The target is a metallophosphoesterase family protein from Gammaproteobacteria, possibly a single domain of it, and the starting design is a 90-residue minibinder. All structures and binding effects described here are predicted by computation, not measured in the laboratory.

Target sequence: MNQPSALSDNNQHIKVVDVAGFRIAGLGGVFLGRNWRPGELPKWQNRKHWLKFTPKNVKKIPLKLDHSIWYHEFDQMKKKIRADILVTHEAPSCHRYGFEVIDELAEAIGAQAIFHGHHHEYYRDSVNNNIQVTGVAIGRVVNLAGDELMTIIGNH

Starting binder sequence: MARVRVDRILSTEEFELFQFELVGDDDDDTEYADVIYLKKTKEAHVFWVDDDLKDEMLELNGLDDYSDDEEKLKKFQKLLAELIEKFLNQ

The binder's first strand lies along a target loop, where its Ile9 and Ser11 form backbone hydrogen bonds with target Val142. Binder Leu10, Phe15, Leu17, Ile36, Leu38 and Phe47 cover a hydrophobic surface that includes target Val17, Val19, Ile24, Val87 and Phe115. Binder Asp28, Glu31, Asp50 and Asp52 lie along the target segment from Lys60 to His67.

## Variant 1: Tyr32Pro/Leu73Arg

Binder Tyr32, in the third strand, rests against target His89, and binder Leu73, in the second helix, against target His13. With Tyr32Pro/Leu73Arg, predicted binding comes out weaker than for the starting design.

Pro32 still touches His89, but Arg73 finds no steady partner. Binder Gln19 and Asp34 lose their contacts with His89, although Glu31 gains a hydrogen bond to it. Proline may disturb the strand, or the leucine's packing may be missed; the pair cannot tell us which. Neither is kept.

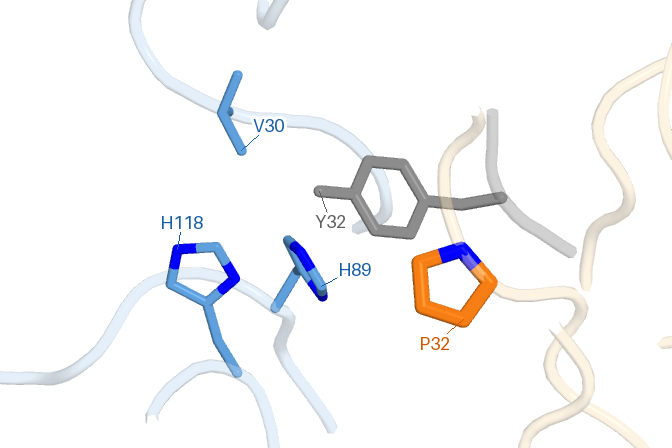
Tyr32Pro near target Val30, His89 and His118, with the old side chain in gray, the new one in orange and target residues in blue. In every panel, a dashed line is a polar contact in that particular model; the text counts only contacts that most of the models share.

## Variant 2: Asp50Ala

Binder Asp50 sits in a loop, against target His67. The bottom line on Asp50Ala is improved predicted binding.

Ala50 keeps that contact, and binder Thr30 now reaches target Val30 and His67, while binder Asp28 loses its salt bridge to target Lys64. A carboxylate is costly to strip of water, so a methyl group plausibly makes the same contact more cheaply. Ala50 is carried forward.

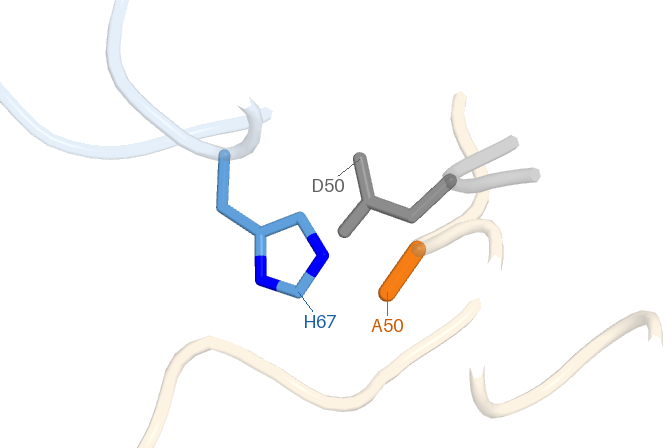
Asp50Ala beside target His67.

## Variant 3: Asp34Pro

In the best design so far, binder Asp34 of the third strand only grazes target Gly28. Per the model, Asp34Pro probably enhances recognition of the target.

The pose shifts, and Pro34 nestles against target Gly26, Leu27, Gly28 and Val87. Binder Tyr32 gains a backbone hydrogen bond with target Gly29, and binder Val46 one with target Lys15, while the Thr30 contacts disappear. Proline often disrupts strands, but here its compact, nonpolar ring seems to suit a glycine-rich surface better than a charge does. Pro34 is kept.

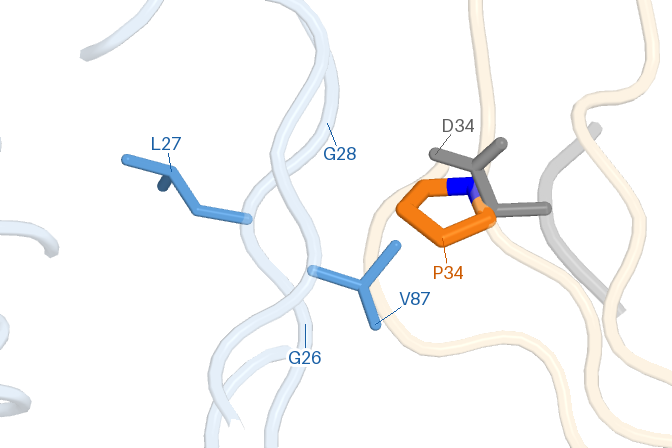
Asp34Pro with target Gly26, Leu27, Gly28 and Val87.

## Variant 4: Asp29Ser

Binder Asp29 lies in an acidic loop and has no steady contact with the target. The Asp29Ser form is predicted to perform far worse against the target than the best design so far.

Ser29 has no partner either, yet the pose shifts and binder Pro34 loses target Gly26. Local contacts do not explain so large an effect. The aspartate may shape its loop or supply longer-range attraction, and it stays.

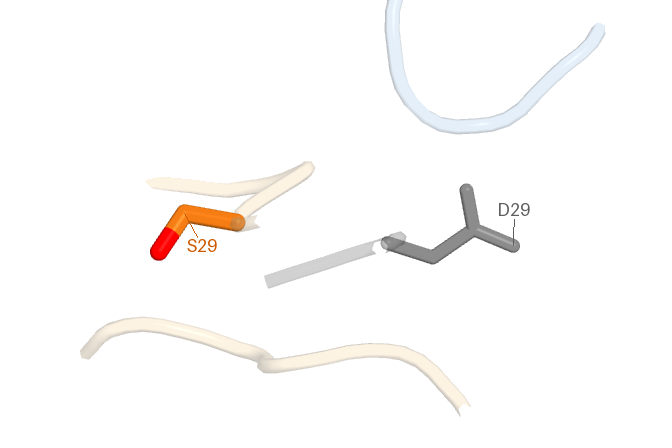
Asp29Ser, with the old binder laid onto the new pose and no target residue close enough to draw.

## Variant 5: Arg8Glu

Binder Arg8, in the first strand, leans on target Val141. Relative to the best design so far, Arg8Glu makes a far poorer predicted binder.

Glu8 still touches Val141 and adds target Ile152. However, the backbone hydrogen bonds from binder Ser11 to target Val142 and from binder Tyr32 to target Gly29 are lost. Reversing a charge in an already acidic binder may unsettle how its strands meet the target. Arg8 stays.

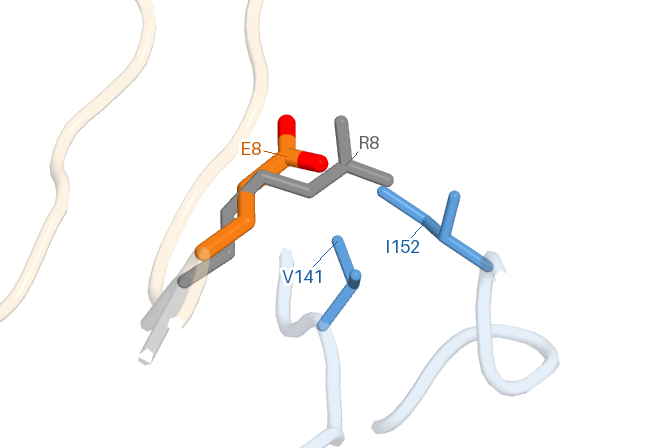
Arg8Glu with target Val141 and Ile152.

## Variant 6: Asp7Ser/Asp29Ala

Binder Asp7, in the first strand, just brushes target Ile138, while binder Asp29 has no steady partner. With Asp7Ser/Asp29Ala, computed binding comes out far weaker than for the best design so far.

The new residues touch the target no more than the old ones, and binder Asp52 loses contact with target Lys60. The contacts offer little explanation. Both variants that remove Asp29 fare badly, which casts suspicion on that position without clearing Asp7Ser. Both substitutions are dropped.

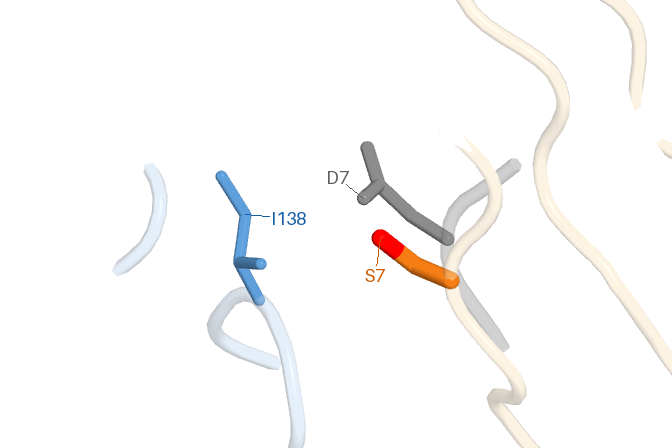
Asp7Ser beside target Ile138.

## Variant 7: Val46Tyr/Val49Ser

Binder Val46, in the fourth strand, makes a backbone hydrogen bond to target Lys15. Binder Val49, in the following loop, lightly touches target His13 and His67. The bottom line on Val46Tyr/Val49Ser is much poorer predicted binding.

Ser49 forms hydrogen bonds to target His13 and Arg47, but Tyr46 loses the bond to Lys15. The pose shifts, and binder Ile9 and Leu10 lose their hold on target Val142. The new polar contacts apparently cannot pay for disturbed strand pairing, though neither substitution can be blamed alone. Both valines stay.

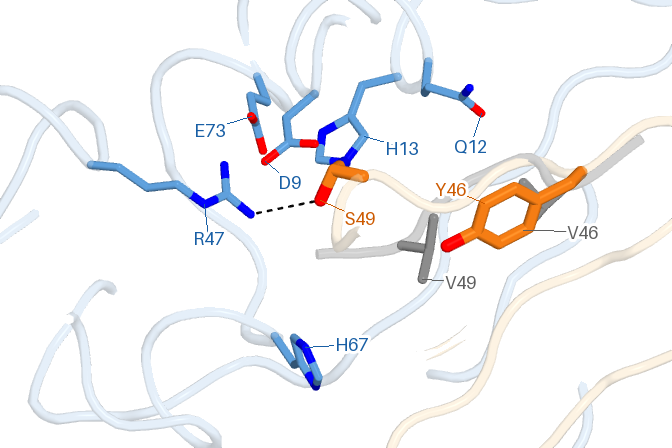
Val46Tyr/Val49Ser with nearby target residues, including His13, Arg47 and His67.

## Variant 8: Lys54Arg

Binder Lys54, in the first helix, makes no lasting contact with the target. Per the model, Lys54Arg probably leaves recognition of the target intact.

Arg54 only skims target Gln12. Keeping the same charge at the rim of the interface presumably changes little, and the design retains lysine.

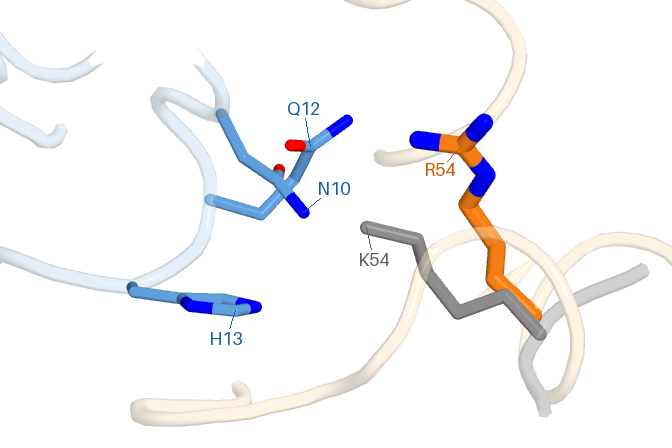
Lys54Arg near target Asn10, Gln12 and His13.

## Variant 9: Gln77Leu

Binder Gln77, in the second helix, forms a hydrogen bond to target Lys15. Against the target, the Gln77Leu form is expected to perform far worse than the best design so far.

Leu77 has no steady contact. Leucine is similar in size to glutamine but cannot accept a hydrogen bond, so the likely cost is leaving the lysine without this polar partner. Gln77 stays.

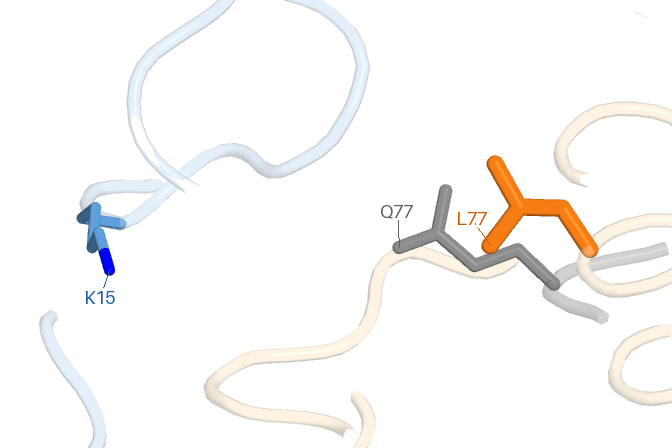
Gln77Leu near target Lys15.

## Variant 10: Ser11Asp

Binder Ser11, in the first strand, pairs through its backbone with target Val142. Relative to the best design so far, Ser11Asp yields a poorer predicted binder.

The backbone bond survives, but binder Pro34 loses target Gly26 and binder Asp52 loses target Lys60. Nothing at position 11 itself explains the decline, and the substitution is not adopted here.

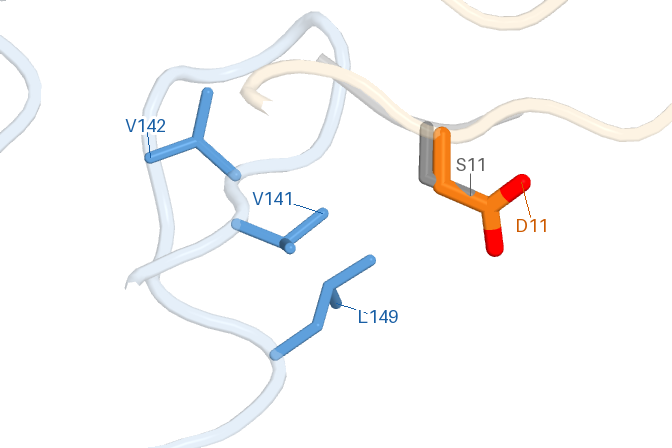
Ser11Asp with target Val141, Val142 and Leu149.

## Variant 11: Glu31Phe

Binder Glu31, in the third strand, lies against target His67. With Glu31Phe, modelled binding comes out stronger than for the best design so far.

Phe31 spreads across Leu63, Lys64 and His67 of the target helix. A leucine, the aliphatic stem of a lysine and a histidine ring together offer a surface that probably suits an aromatic ring better than a carboxylate. Phe31 is carried forward.

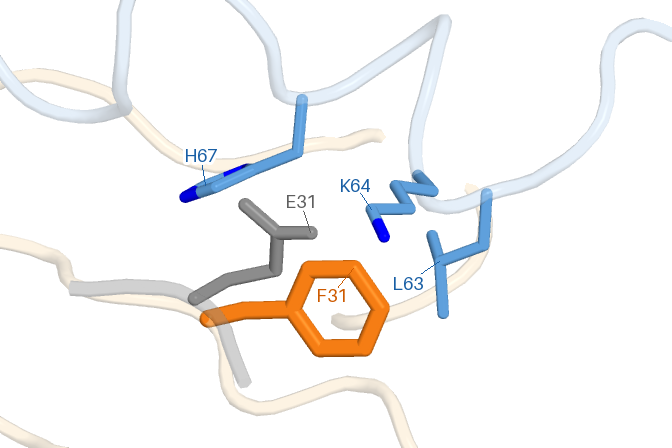
Glu31Phe against target Leu63, Lys64 and His67.

## Variant 12: Ile9Gln/Gln77Glu

Binder Ile9 contacts target Val136 and pairs with the backbone of target Val142, while binder Gln77 bonds to target Lys15. The bottom line on Ile9Gln/Gln77Glu is that predicted binding is essentially unaffected.

Gln9 preserves both contacts, and Glu77 forms a salt bridge with Lys15. Together with Gln77Leu, this suggests that position 77 needs a polar partner for the lysine. A gain at one position could be masking a loss at the other. Neither is kept.

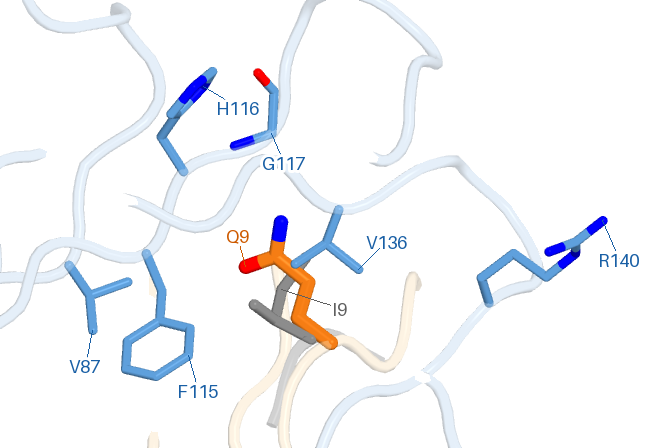
Ile9Gln with surrounding target residues, including Val87, Phe115 and Val136.

## Variant 13: Trp48Ser/Glu56Leu

Binder Trp48, in a loop, covers target Leu27, Gly28 and Glu73. Binder Glu56, in the first helix, grazes target Leu63. Per the model, Trp48Ser/Glu56Leu probably leaves recognition of the target intact.

Ser48 touches target His13 and forms a hydrogen bond to the Gly28 backbone, while Leu56 makes no steady contact. That bond may offset the lost ring, so a large residue with broad contacts need not be indispensable. The design is left unchanged.

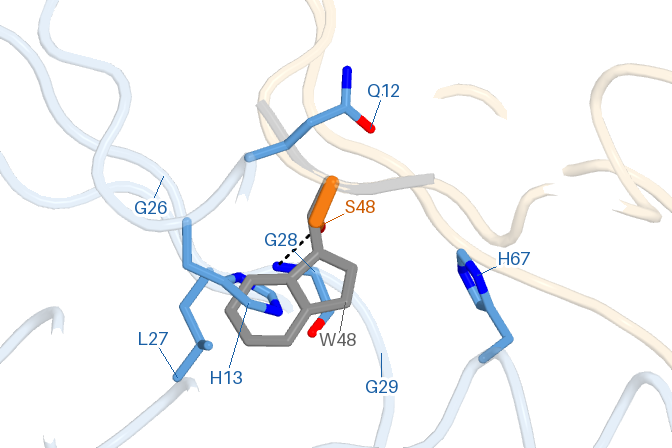
Trp48Ser with nearby target residues, including His13, Leu27 and Gly28.

## Variant 14: Phe47Lys

Binder Phe47, in the same loop, sits on target Val17, Ile24, Ala25 and Gly26. The Phe47Lys form is predicted to perform far worse against the target than the best design so far.

Lys47 abandons that patch and contacts target Lys15 instead, bonding to its backbone. Binder Gln77 loses its bond to Lys15, and binder Tyr32 its bond to target Gly29. The substitution most likely removes a hydrophobic anchor while bringing like charges together. Phe47 stays.

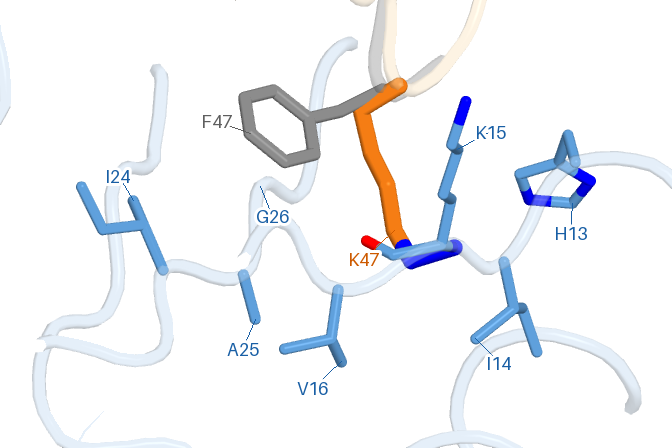
Phe47Lys with nearby target residues, including Lys15, Ile24, Ala25 and Gly26.

## Variant 15: Ser11Asp/Asp52Ser

Binder Ser11 pairs with the backbone of target Val142. Binder Asp52, in the first helix, forms a salt bridge with target Lys60. Relative to the best design so far, Ser11Asp/Asp52Ser makes a better predicted binder.

Asp11 keeps the backbone bond. Ser52 gives up the salt bridge, settles against target Leu63 and Asp66, and bonds to Asp66 through both side chain and backbone. Binder Phe47 also gains a backbone bond with target Lys15. Asp52 sits close to Asp66 in an earlier model, so serine may turn repulsion into hydrogen bonding. Since Ser11Asp alone fares worse on an earlier background, Asp52Ser is the likelier source of the gain, but it is never tested alone. Both are kept.

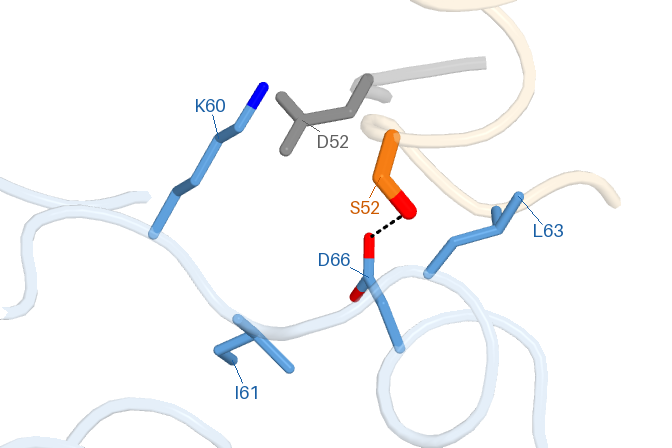
Asp52Ser with target Lys60, Ile61, Leu63 and Asp66.

## The resulting design

The best design overall carries Ser11Asp/Glu31Phe/Asp34Pro/Asp50Ala/Asp52Ser. It is predicted to bind far better than the start, with a confidently modelled interface. In this complex, binder Asp29 forms a salt bridge with target Lys64, a possible clue to its earlier sensitivity.

Final binder sequence: MARVRVDRILDTEEFELFQFELVGDDDDDTFYAPVIYLKKTKEAHVFWVADSLKDEMLELNGLDDYSDDEEKLKKFQKLLAELIEKFLNQ

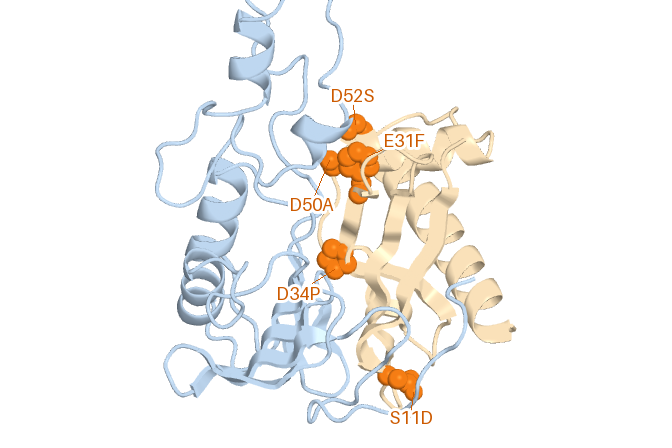
The whole final complex, with the target in pale blue, the binder in pale orange and the side chains that differ from the start as orange spheres.

## What this target wants

The predictions favor a nonpolar binder face held in place by backbone hydrogen bonds. Binder Phe47 anchors the patch around target Val17 and Ile24, and Pro34 fits against target Gly26 to Gly28. Binder Leu10, Phe15, Leu17, Ile36 and Leu38 complete this face, though no variant tests them. Binder positions 9 and 11 pair with target Val142 through the backbone.

Along the target helix from Leu63 to His67, the predictions favor uncharged binder residues: an aromatic ring at 31, a small nonpolar side chain at 50 and probably a small hydroxyl-bearing one at 52. They also favor keeping binder Asp29, Arg8 and a hydrogen-bond acceptor at 77 for target Lys15. Binder positions 48, 54 and 56 appear more tolerant.

The changes to avoid, by these predictions, are a positive charge at binder position 47, a hydrophobic residue at 77, charge reversal at 8, indiscriminate removal of acidic residues, and substitutions that loosen the backbone pairing with target Val142.